Biochemist: What surface does the binder cover? It is a 76-residue minibinder against a Mut7-C RNAse domain-containing protein from unclassified Candidatus Bathyarchaeota.

The target sequence is: MKFVADGMLGRLARWMRLLGEDVLYLKDTEDEELIEAALEEKRALLTSDVALYRRAKAQNVNAYAVEGKTESDRLAEIARIFRIPLEADPNRSRCAICNGSTVATQKRRIEGKVPGKVFARNMDFWMCSSCGKIYWKGGHWLNIDLVLQDVKRILKEDKGIKRVTRS

The binder starts as: NLLEALKRKYRGLSEETIEELLRLIQFAYEDLTEEEISSFREDEALAIFEDAGYEDEEEALEIYREIIREFFAAAQ

Structure prediction before any mutation:
Amino acid sequence: MKFVADGMLGRLARWMRLLGEDVLYLKDTEDEELIEAALEEKRALLTSDVALYRRAKAQNVNAYAVEGKTESDRLAEIARIFRIPLEADPNRSRCAICNGSTVATQKRRIEGKVPGKVFARNMDFWMCSSCGKIYWKGGHWLNIDLVLQDVKRILKEDKGIKRVTRS
Amino acid sequence: NLLEALKRKYRGLSEETIEELLRLIQFAYEDLTEEEISSFREDEALAIFEDAGYEDEEEALEIYREIIREFFAAAQ
């Protein structure tokens, strides 16, 4: 499933991209443009704005009103509703910045494009095919693991979050 | 300690935003020097500030560089 997130959900969009989800996010985009993108590209619209949610539903957009207040609460909510795996895999991830596909890239192609210590210490690299941002499993990857552990803990608690079940 | 000092200095930033910036720096600290964190993590820092409602990229980067300096000063 593809998503479009309103301008107040940038942190959520970036986390969902890291988990492998295709999330369109454009800051300062008008409501009607977001709805149009959702219809044209068959995207679920994520918003914390009840008015936008209602307008989207009235136009038959697959819309979801995000209720979580913190980054981890929102990610847990969305992962539950949309059955998003809570696994950070760089072979599956999308660029957090631009939503492009990340592709495993030969180390020799990375030489000179990252700091020398990063190059020397890492054997595996991924590059965004759209914007060229380079990723590797460094200290940032440990932070991702810690956040995902927190999200998993939240999901084990009874939260009253509505669960969508496909039949 | 550092979080509390930054919260007082940058009252226009939420605690969550400051924590996100500190995590960006802290987890890059193992792999990157102070200067490298400033340059190679710039796009990620700007995304964090954009979410926090900052529209002036020059101001945001100035705050980011100051937070980096504060982090490295506290780490000594």

Structural biologist: It covers a mixed surface, with basic target residues such as Arg11, Arg14 and Lys133, a nonpolar patch at Val114 and Pro115, and the helix carrying Gly139 and Asn143. All structures and binding effects here come from computation, not measurement.

Biochemist: Take D31E. The binder's Asp31, in the loop between its second and third helices, hydrogen-bonds to the backbone of target Gly139.

Structural biologist: Predicted affinity rises, so this mutant becomes the parent sequence. Glu31 keeps the same hydrogen bond. Its extra length may make the reach easier, but the contacts don't explain the gain.

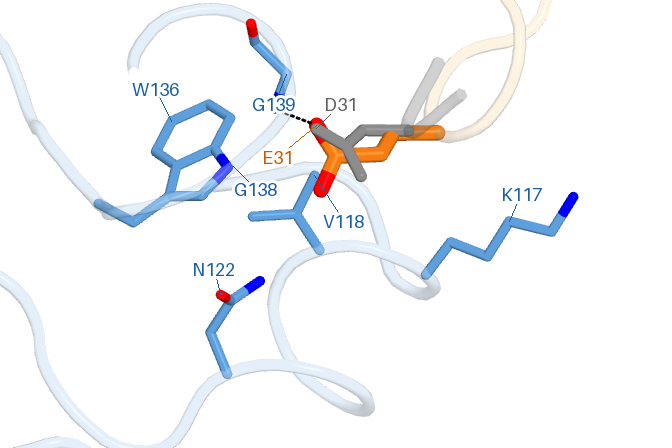
D31E near target Asn122, Trp136 and Gly139, with the old side chain gray, the new one orange and target residues blue. Only one of the repeated predictions is pictured each time, with dashes for its possible hydrogen bonds; only those that persist from model to model count as bonds in the text.

Biochemist: What about F40R/A47I, in the third helix? Phe40 lies against the target's Val114, Pro115 and Trp136, while Ala47 touches its Arg14 and makes a backbone hydrogen bond there.

Structural biologist: That is expected to be a much weaker binder, with no reliable placement on the target. A charge on that nonpolar patch could be costly, though the two mutations can't be separated here.

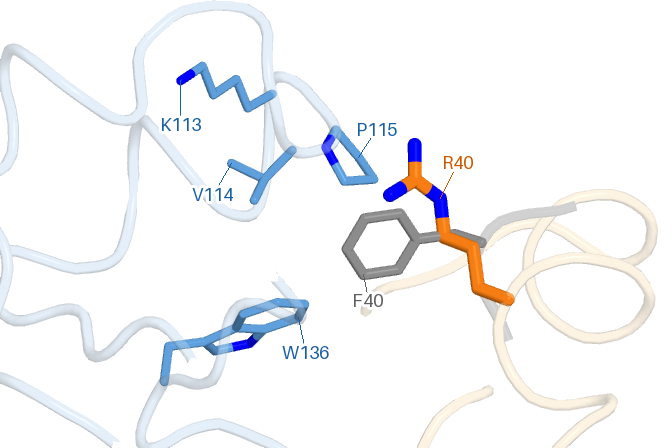
F40R beside target Val114, Pro115 and Trp136.

Biochemist: And E50A? Glu50, further along that helix, rests against target Lys27.

Structural biologist: It is computed to be unfavorable. Ala50 only grazes the target's Gly7, Met8 and Tyr25, and although binder Glu57 picks up a salt bridge to Lys27, Phe40 loses target Trp136. Alanine is probably a poor substitute for an acid beside that lysine.

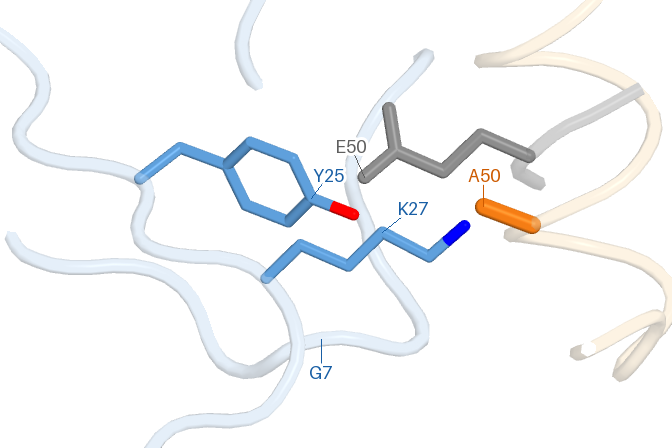
E50A with target Gly7, Tyr25 and Lys27.

Biochemist: F27G/E50D changes that glutamate too, along with Phe27 in the second helix, which contacts the target's Gly139, Leu142, Asn143 and Leu146.

Structural biologist: Predicted affinity goes up, and both mutations join the parent sequence. Gly27 makes a backbone-to-backbone hydrogen bond with target His140, Asp50 keeps the Lys27 contact and adds a backbone hydrogen bond, and Glu31 now bonds to target Asn122. Removing the ring may let the backbones approach, but neither mutation can be credited alone.

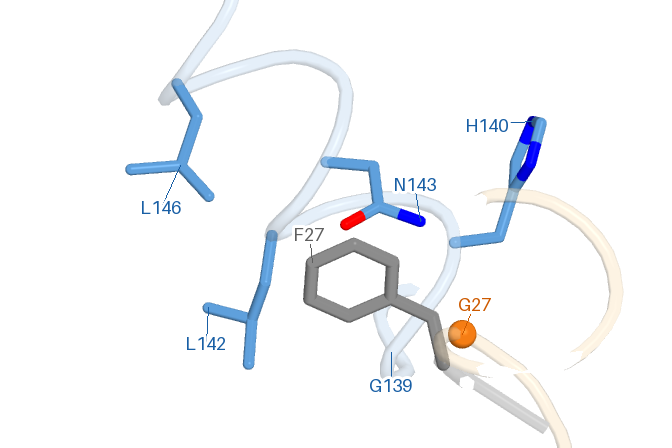
F27G facing target Gly139, His140, Leu142, Asn143 and Leu146.

Biochemist: How does R41Y fare? Arg41, in the third helix, just brushes target His140.

Structural biologist: The mutation is computed to be favorable and is kept. Tyr41 only skims target Trp136, while binder Glu44 gains contact with target Ile97. Shedding a positive charge near a basic surface might help, but the direct contacts say little.

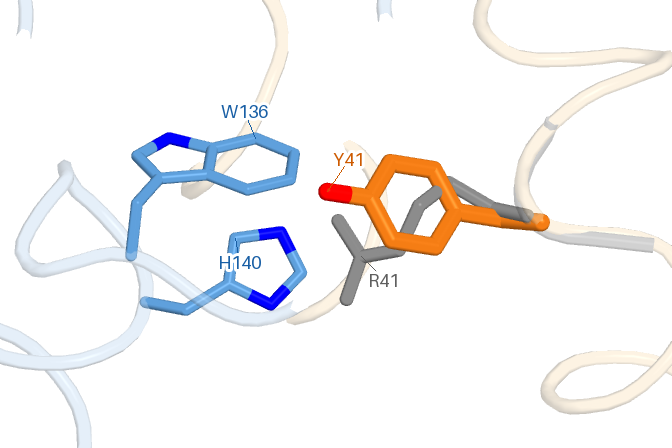
R41Y near target Trp136 and His140.

Biochemist: What does A47I do alone? In this parent sequence, Ala47 has only faint contact with the target's Arg14 and Ile97.

Structural biologist: Predicted affinity falls. Ile47 presses on the target's Gly10 and Arg11. Some contacts form elsewhere, but binder Asp43 loses its salt bridge to target Lys133, and Phe40 loses target Val114. In this background, the added bulk may shift the helix.

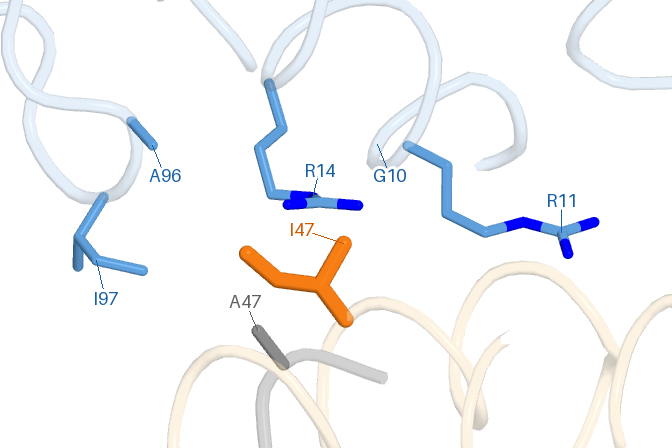
A47I among target Gly10, Arg11, Arg14 and Ile97.

Biochemist: Consider E31D/E44K. Glu31 now touches target Val118 and hydrogen-bonds to Asn122 and Trp136. Glu44, in the third helix, contacts target Ile97 and forms a salt bridge with Lys133.

Structural biologist: The pair is computed to be strongly unfavorable, and no convincing complex emerges. Lys44 would face a like charge, and Asp31 undoes an earlier gain, so both could contribute.

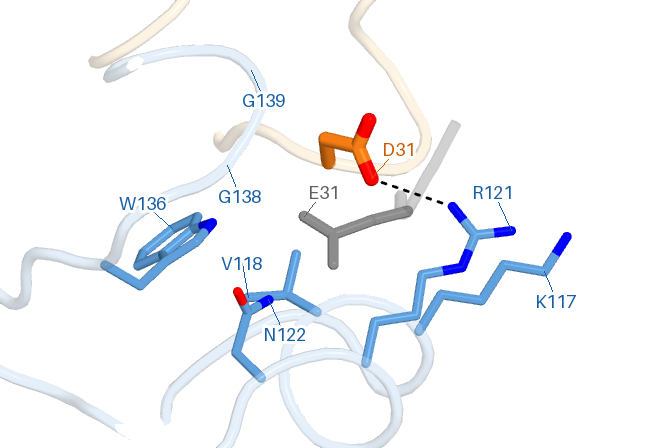
E31D near target Val118, Asn122 and Trp136.

Biochemist: And E31F/D51G? Besides that loop glutamate, it replaces Asp51 in the third helix, which sits against the target's Gly10 and Arg11 and pairs with its Arg14.

Structural biologist: Predicted affinity drops sharply, leaving the binding mode uncertain. Phenylalanine can't reproduce the glutamate's hydrogen bonds, and glycine offers no salt bridge and may loosen the helix. Either could be responsible.

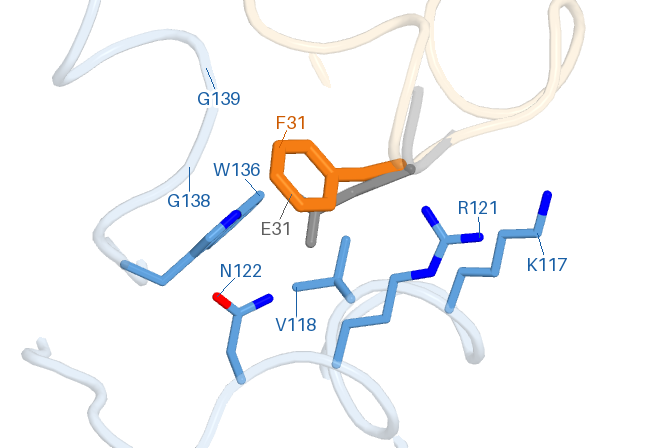
E31F laid onto the parent's pose, near target Val118, Asn122 and Trp136.

Biochemist: E16D/R23M is in the second helix. Glu16 touches target Arg11 and bonds to the backbone of target Glu71, close to its like charge. Arg23 has a salt bridge to Glu71 and a backbone hydrogen bond to target Asn143.

Structural biologist: This mutant is expected to be a stronger binder and becomes the parent sequence. Asp16 makes a backbone hydrogen bond with Arg11. Met23 keeps the bond to Asn143 and nestles against it and target Val147, while binder Gln26 also bonds to Asn143. Less repulsion and more nonpolar contact may together outweigh the lost salt bridge.

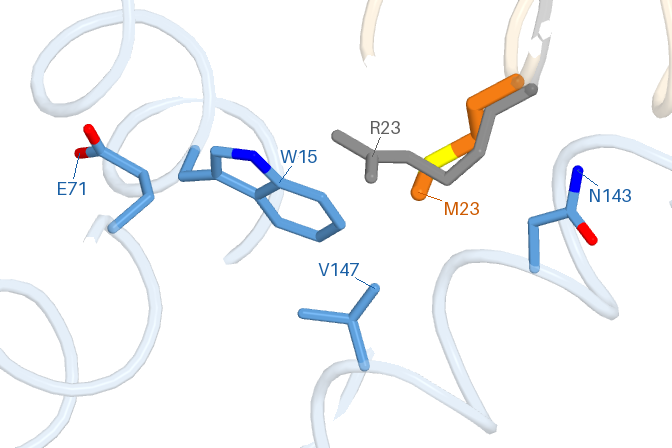
R23M with target Trp15, Glu71, Asn143 and Val147.

Biochemist: What about F49G? Phe49, in the third helix, has no persistent contact with the target.

Structural biologist: It is computed to be unfavorable. Gly49 has none either, but binder Gln26 loses its bond to target Asn143, and Asp16 comes near target Glu71. The effect is presumably indirect, since replacing a large ring with glycine can destabilize the binder's fold.

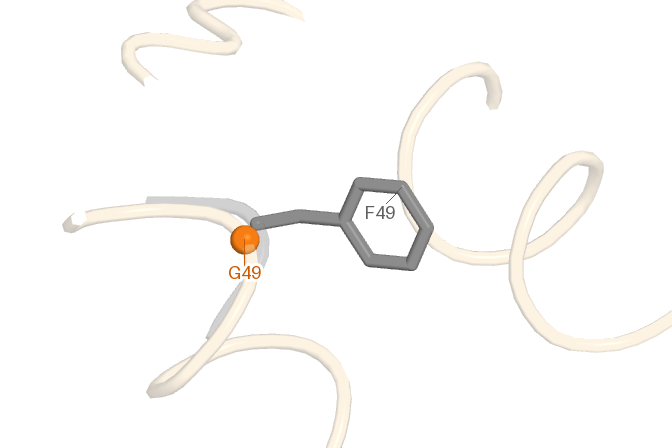
F49G, with no target residue close enough to be drawn.

Biochemist: And F40V? Phe40 still covers the target's Val114, Pro115 and Trp136.

Structural biologist: Predicted affinity declines. Val40 retains Pro115 and Trp136 but misses Val114, and binder Gln26, Gly27 and Glu30 lose hydrogen bonds to the target. Being nonpolar seems insufficient here, and the patch probably needs a broader side chain.

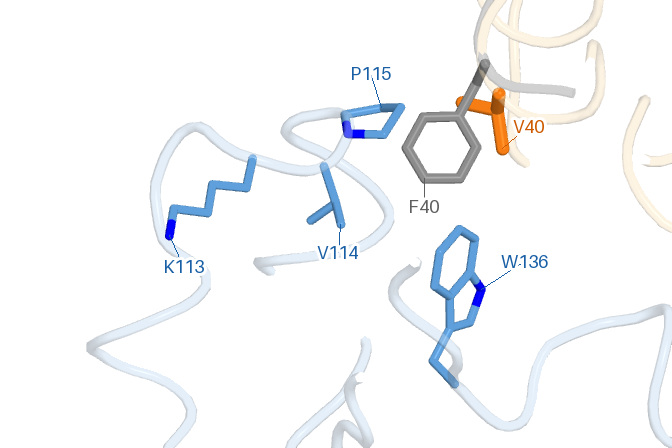
F40V against target Val114, Pro115 and Trp136.

Biochemist: How about L32M/S39E/A47I? Leu32, in the loop, touches the target's Pro115 and Val118, Ser39 in the third helix has no lasting contact, and Ala47 leans on target Arg14.

Structural biologist: The combination is computed to be favorable, and all three enter the parent sequence. Met32 keeps both contacts and adds target Trp136, Glu39 has no steady partner, and Ile47 now meets target Ile97. Binder Asp16 and Glu19 gain salt bridges to target Arg74 and Arg11, respectively, while Glu20 loses its bridge to Arg11. A47I alone lowered predicted affinity earlier, so either it fits better in this setting or its companions offset it.

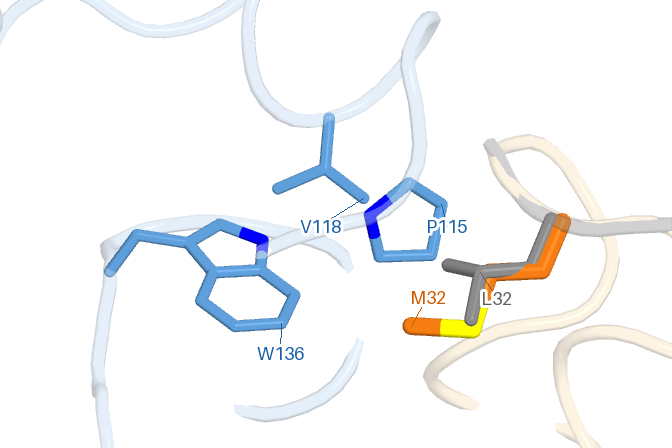
L32M beside target Pro115, Val118 and Trp136.

Biochemist: Take E19D/M32R/E36M. Glu19 pairs with target Arg11, Met32 has those nonpolar contacts, and Glu36, in the third helix, touches target Pro115.

Structural biologist: It is expected to be a far weaker binder, with no dependable docked structure. Arginine seems ill suited to the patch Met32 fills, but the shorter acid at 19 or the lost charge at 36 could also matter.

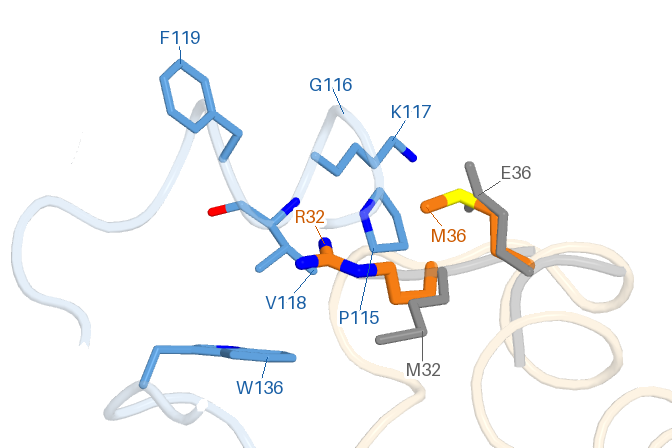
M32R/E36M laid onto the parent's pose, near target Pro115, Val118 and Trp136.

Biochemist: What happens with E20L? Glu20, in the second helix, lies along target Arg11 and forms a salt bridge with Arg14.

Structural biologist: Predicted affinity falls steeply. Leu20 still touches Arg11 but can't pair with Arg14, and binder Asp16 and Glu19 lose their bridges to target Arg74 and Arg11. The charge at 20 appears to support that whole network.

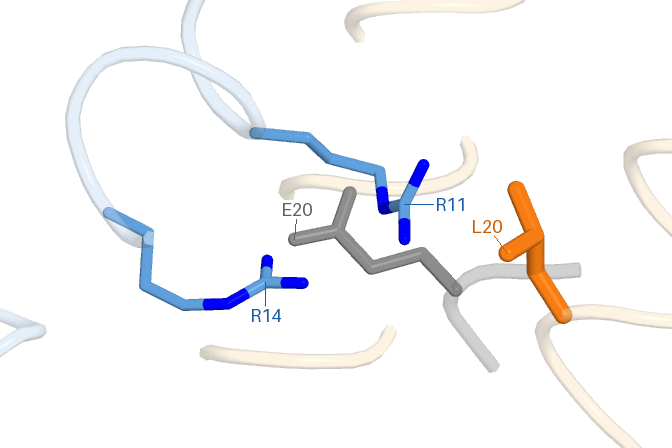
E20L next to target Arg11 and Arg14.

Biochemist: D16S/E20F changes the same glutamate, plus Asp16, which pairs with the target's Arg11 and Arg74 while sitting near its Glu71.

Structural biologist: That is computed to be highly unfavorable. Ser16 hardly reaches Arg11 or Glu71, and Phe20 spreads over the target's Arg11, Trp15 and Glu71. The salt bridges from binder positions 16, 19 and 20 disappear, and the new packing apparently can't compensate.

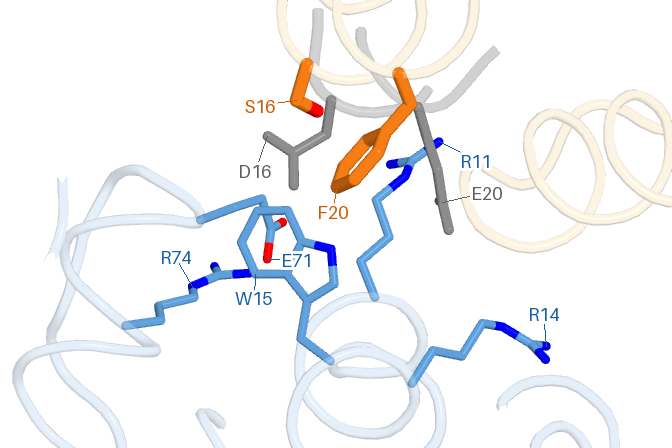
D16S/E20F with target Arg11, Arg14, Trp15, Glu71 and Arg74.

Biochemist: And Y41F? Tyr41 now rests on target His140 and hydrogen-bonds to it.

Structural biologist: Predicted affinity is essentially unchanged, and the parent sequence keeps tyrosine. Phe41 stays against His140 without the hydrogen bond, suggesting that the hydroxyl adds little.

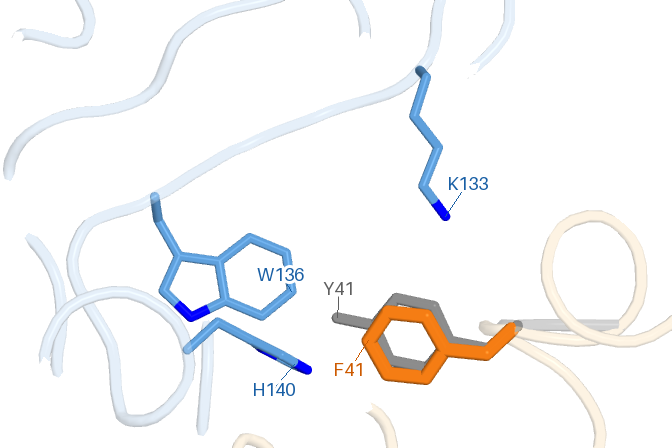
Y41F near target Lys133, Trp136 and His140.

Biochemist: What about E36D/F40Y? Both old residues touch target Pro115, and Phe40 also covers Val114 and Trp136.

Structural biologist: The pair is computed to be about neutral and is not carried forward. Asp36 keeps Pro115. Tyr40 preserves the ring's contacts and adds target Lys133, with hydrogen bonds involving backbone there and at target Ile134. Keeping an acid and an aromatic ring seems sufficient, and the extra bonds bring no net predicted gain.

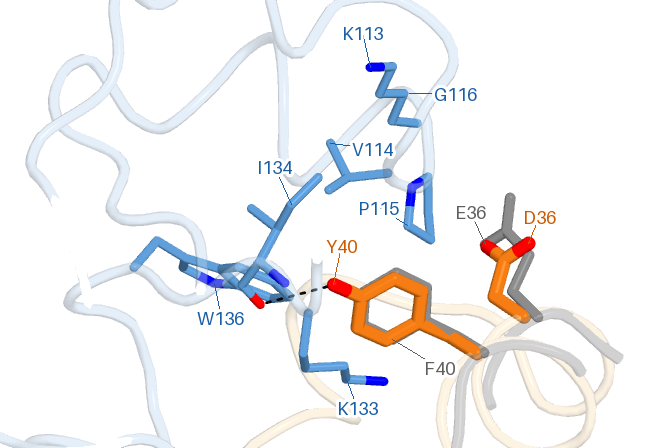
E36D/F40Y with target Val114, Pro115, Lys133, Ile134 and Trp136.

Biochemist: And E20W, replacing the glutamate that touches target Arg11 and pairs with Arg14?

Structural biologist: This mutant is expected to be a much weaker binder. Trp20 lies against both arginines, but the salt bridge is gone, and binder Asp51 loses contact with target Tyr25. As with leucine and phenylalanine, nonpolar contact seems unable to replace the charge.

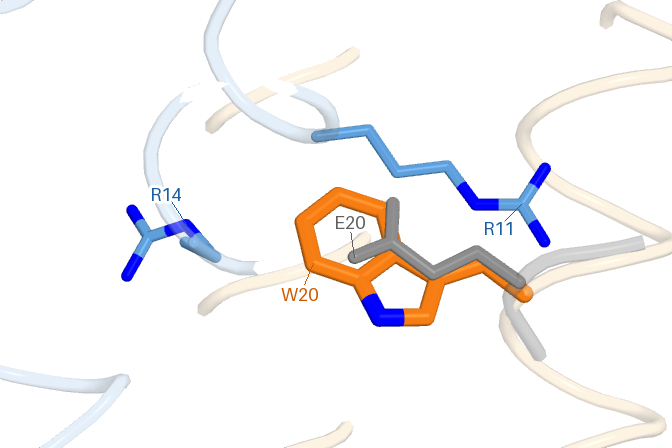
E20W beside target Arg11 and Arg14.

Biochemist: Which design is best overall?

Structural biologist: The one carrying E16D/R23M/F27G/D31E/L32M/S39E/R41Y/A47I/E50D. It is expected to be a far stronger binder than the starting design, and its interface is predicted with confidence.

Its sequence is: NLLEALKRKYRGLSEDTIEELLMLIQGAYEEMTEEEISEFYEDEALIIFDDAGYEDEEEALEIYREIIREFFAAAQ

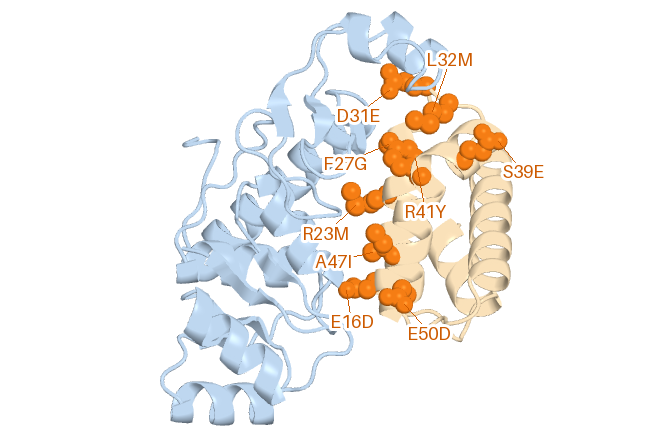
The whole final complex, with the target pale blue, the binder pale orange and side chains that differ from the start as orange spheres.

Biochemist: So what does this target want from a binder?

Structural biologist: The predictions favor acids facing its basic residues. The clearest case is binder Glu20 at target Arg14. Around it, Asp16, Glu19 and Asp51 pair with the target's arginines, while Glu44 meets target Lys133 and Asp50 meets Lys27.

They also favor an aromatic ring at binder position 40 and a nonpolar chain such as Met32 over the target's Val114, Pro115, Val118 and Trp136 patch. Glu31 is preferred to aspartate in the loop, and either tyrosine or phenylalanine serves at 41, beside target His140. Met23 against the target's Trp15 and Val147, and Gly27 by its His140, fit well, though each arrived with another mutation.

The predictions argue against nonpolar residues at binder position 20, valine at 40, alanine at 50 and glycine at 49, while isoleucine at 47 seems to depend on context. Positive charges at 32, 40 and 44 also look best avoided, though they appear only in combined mutants.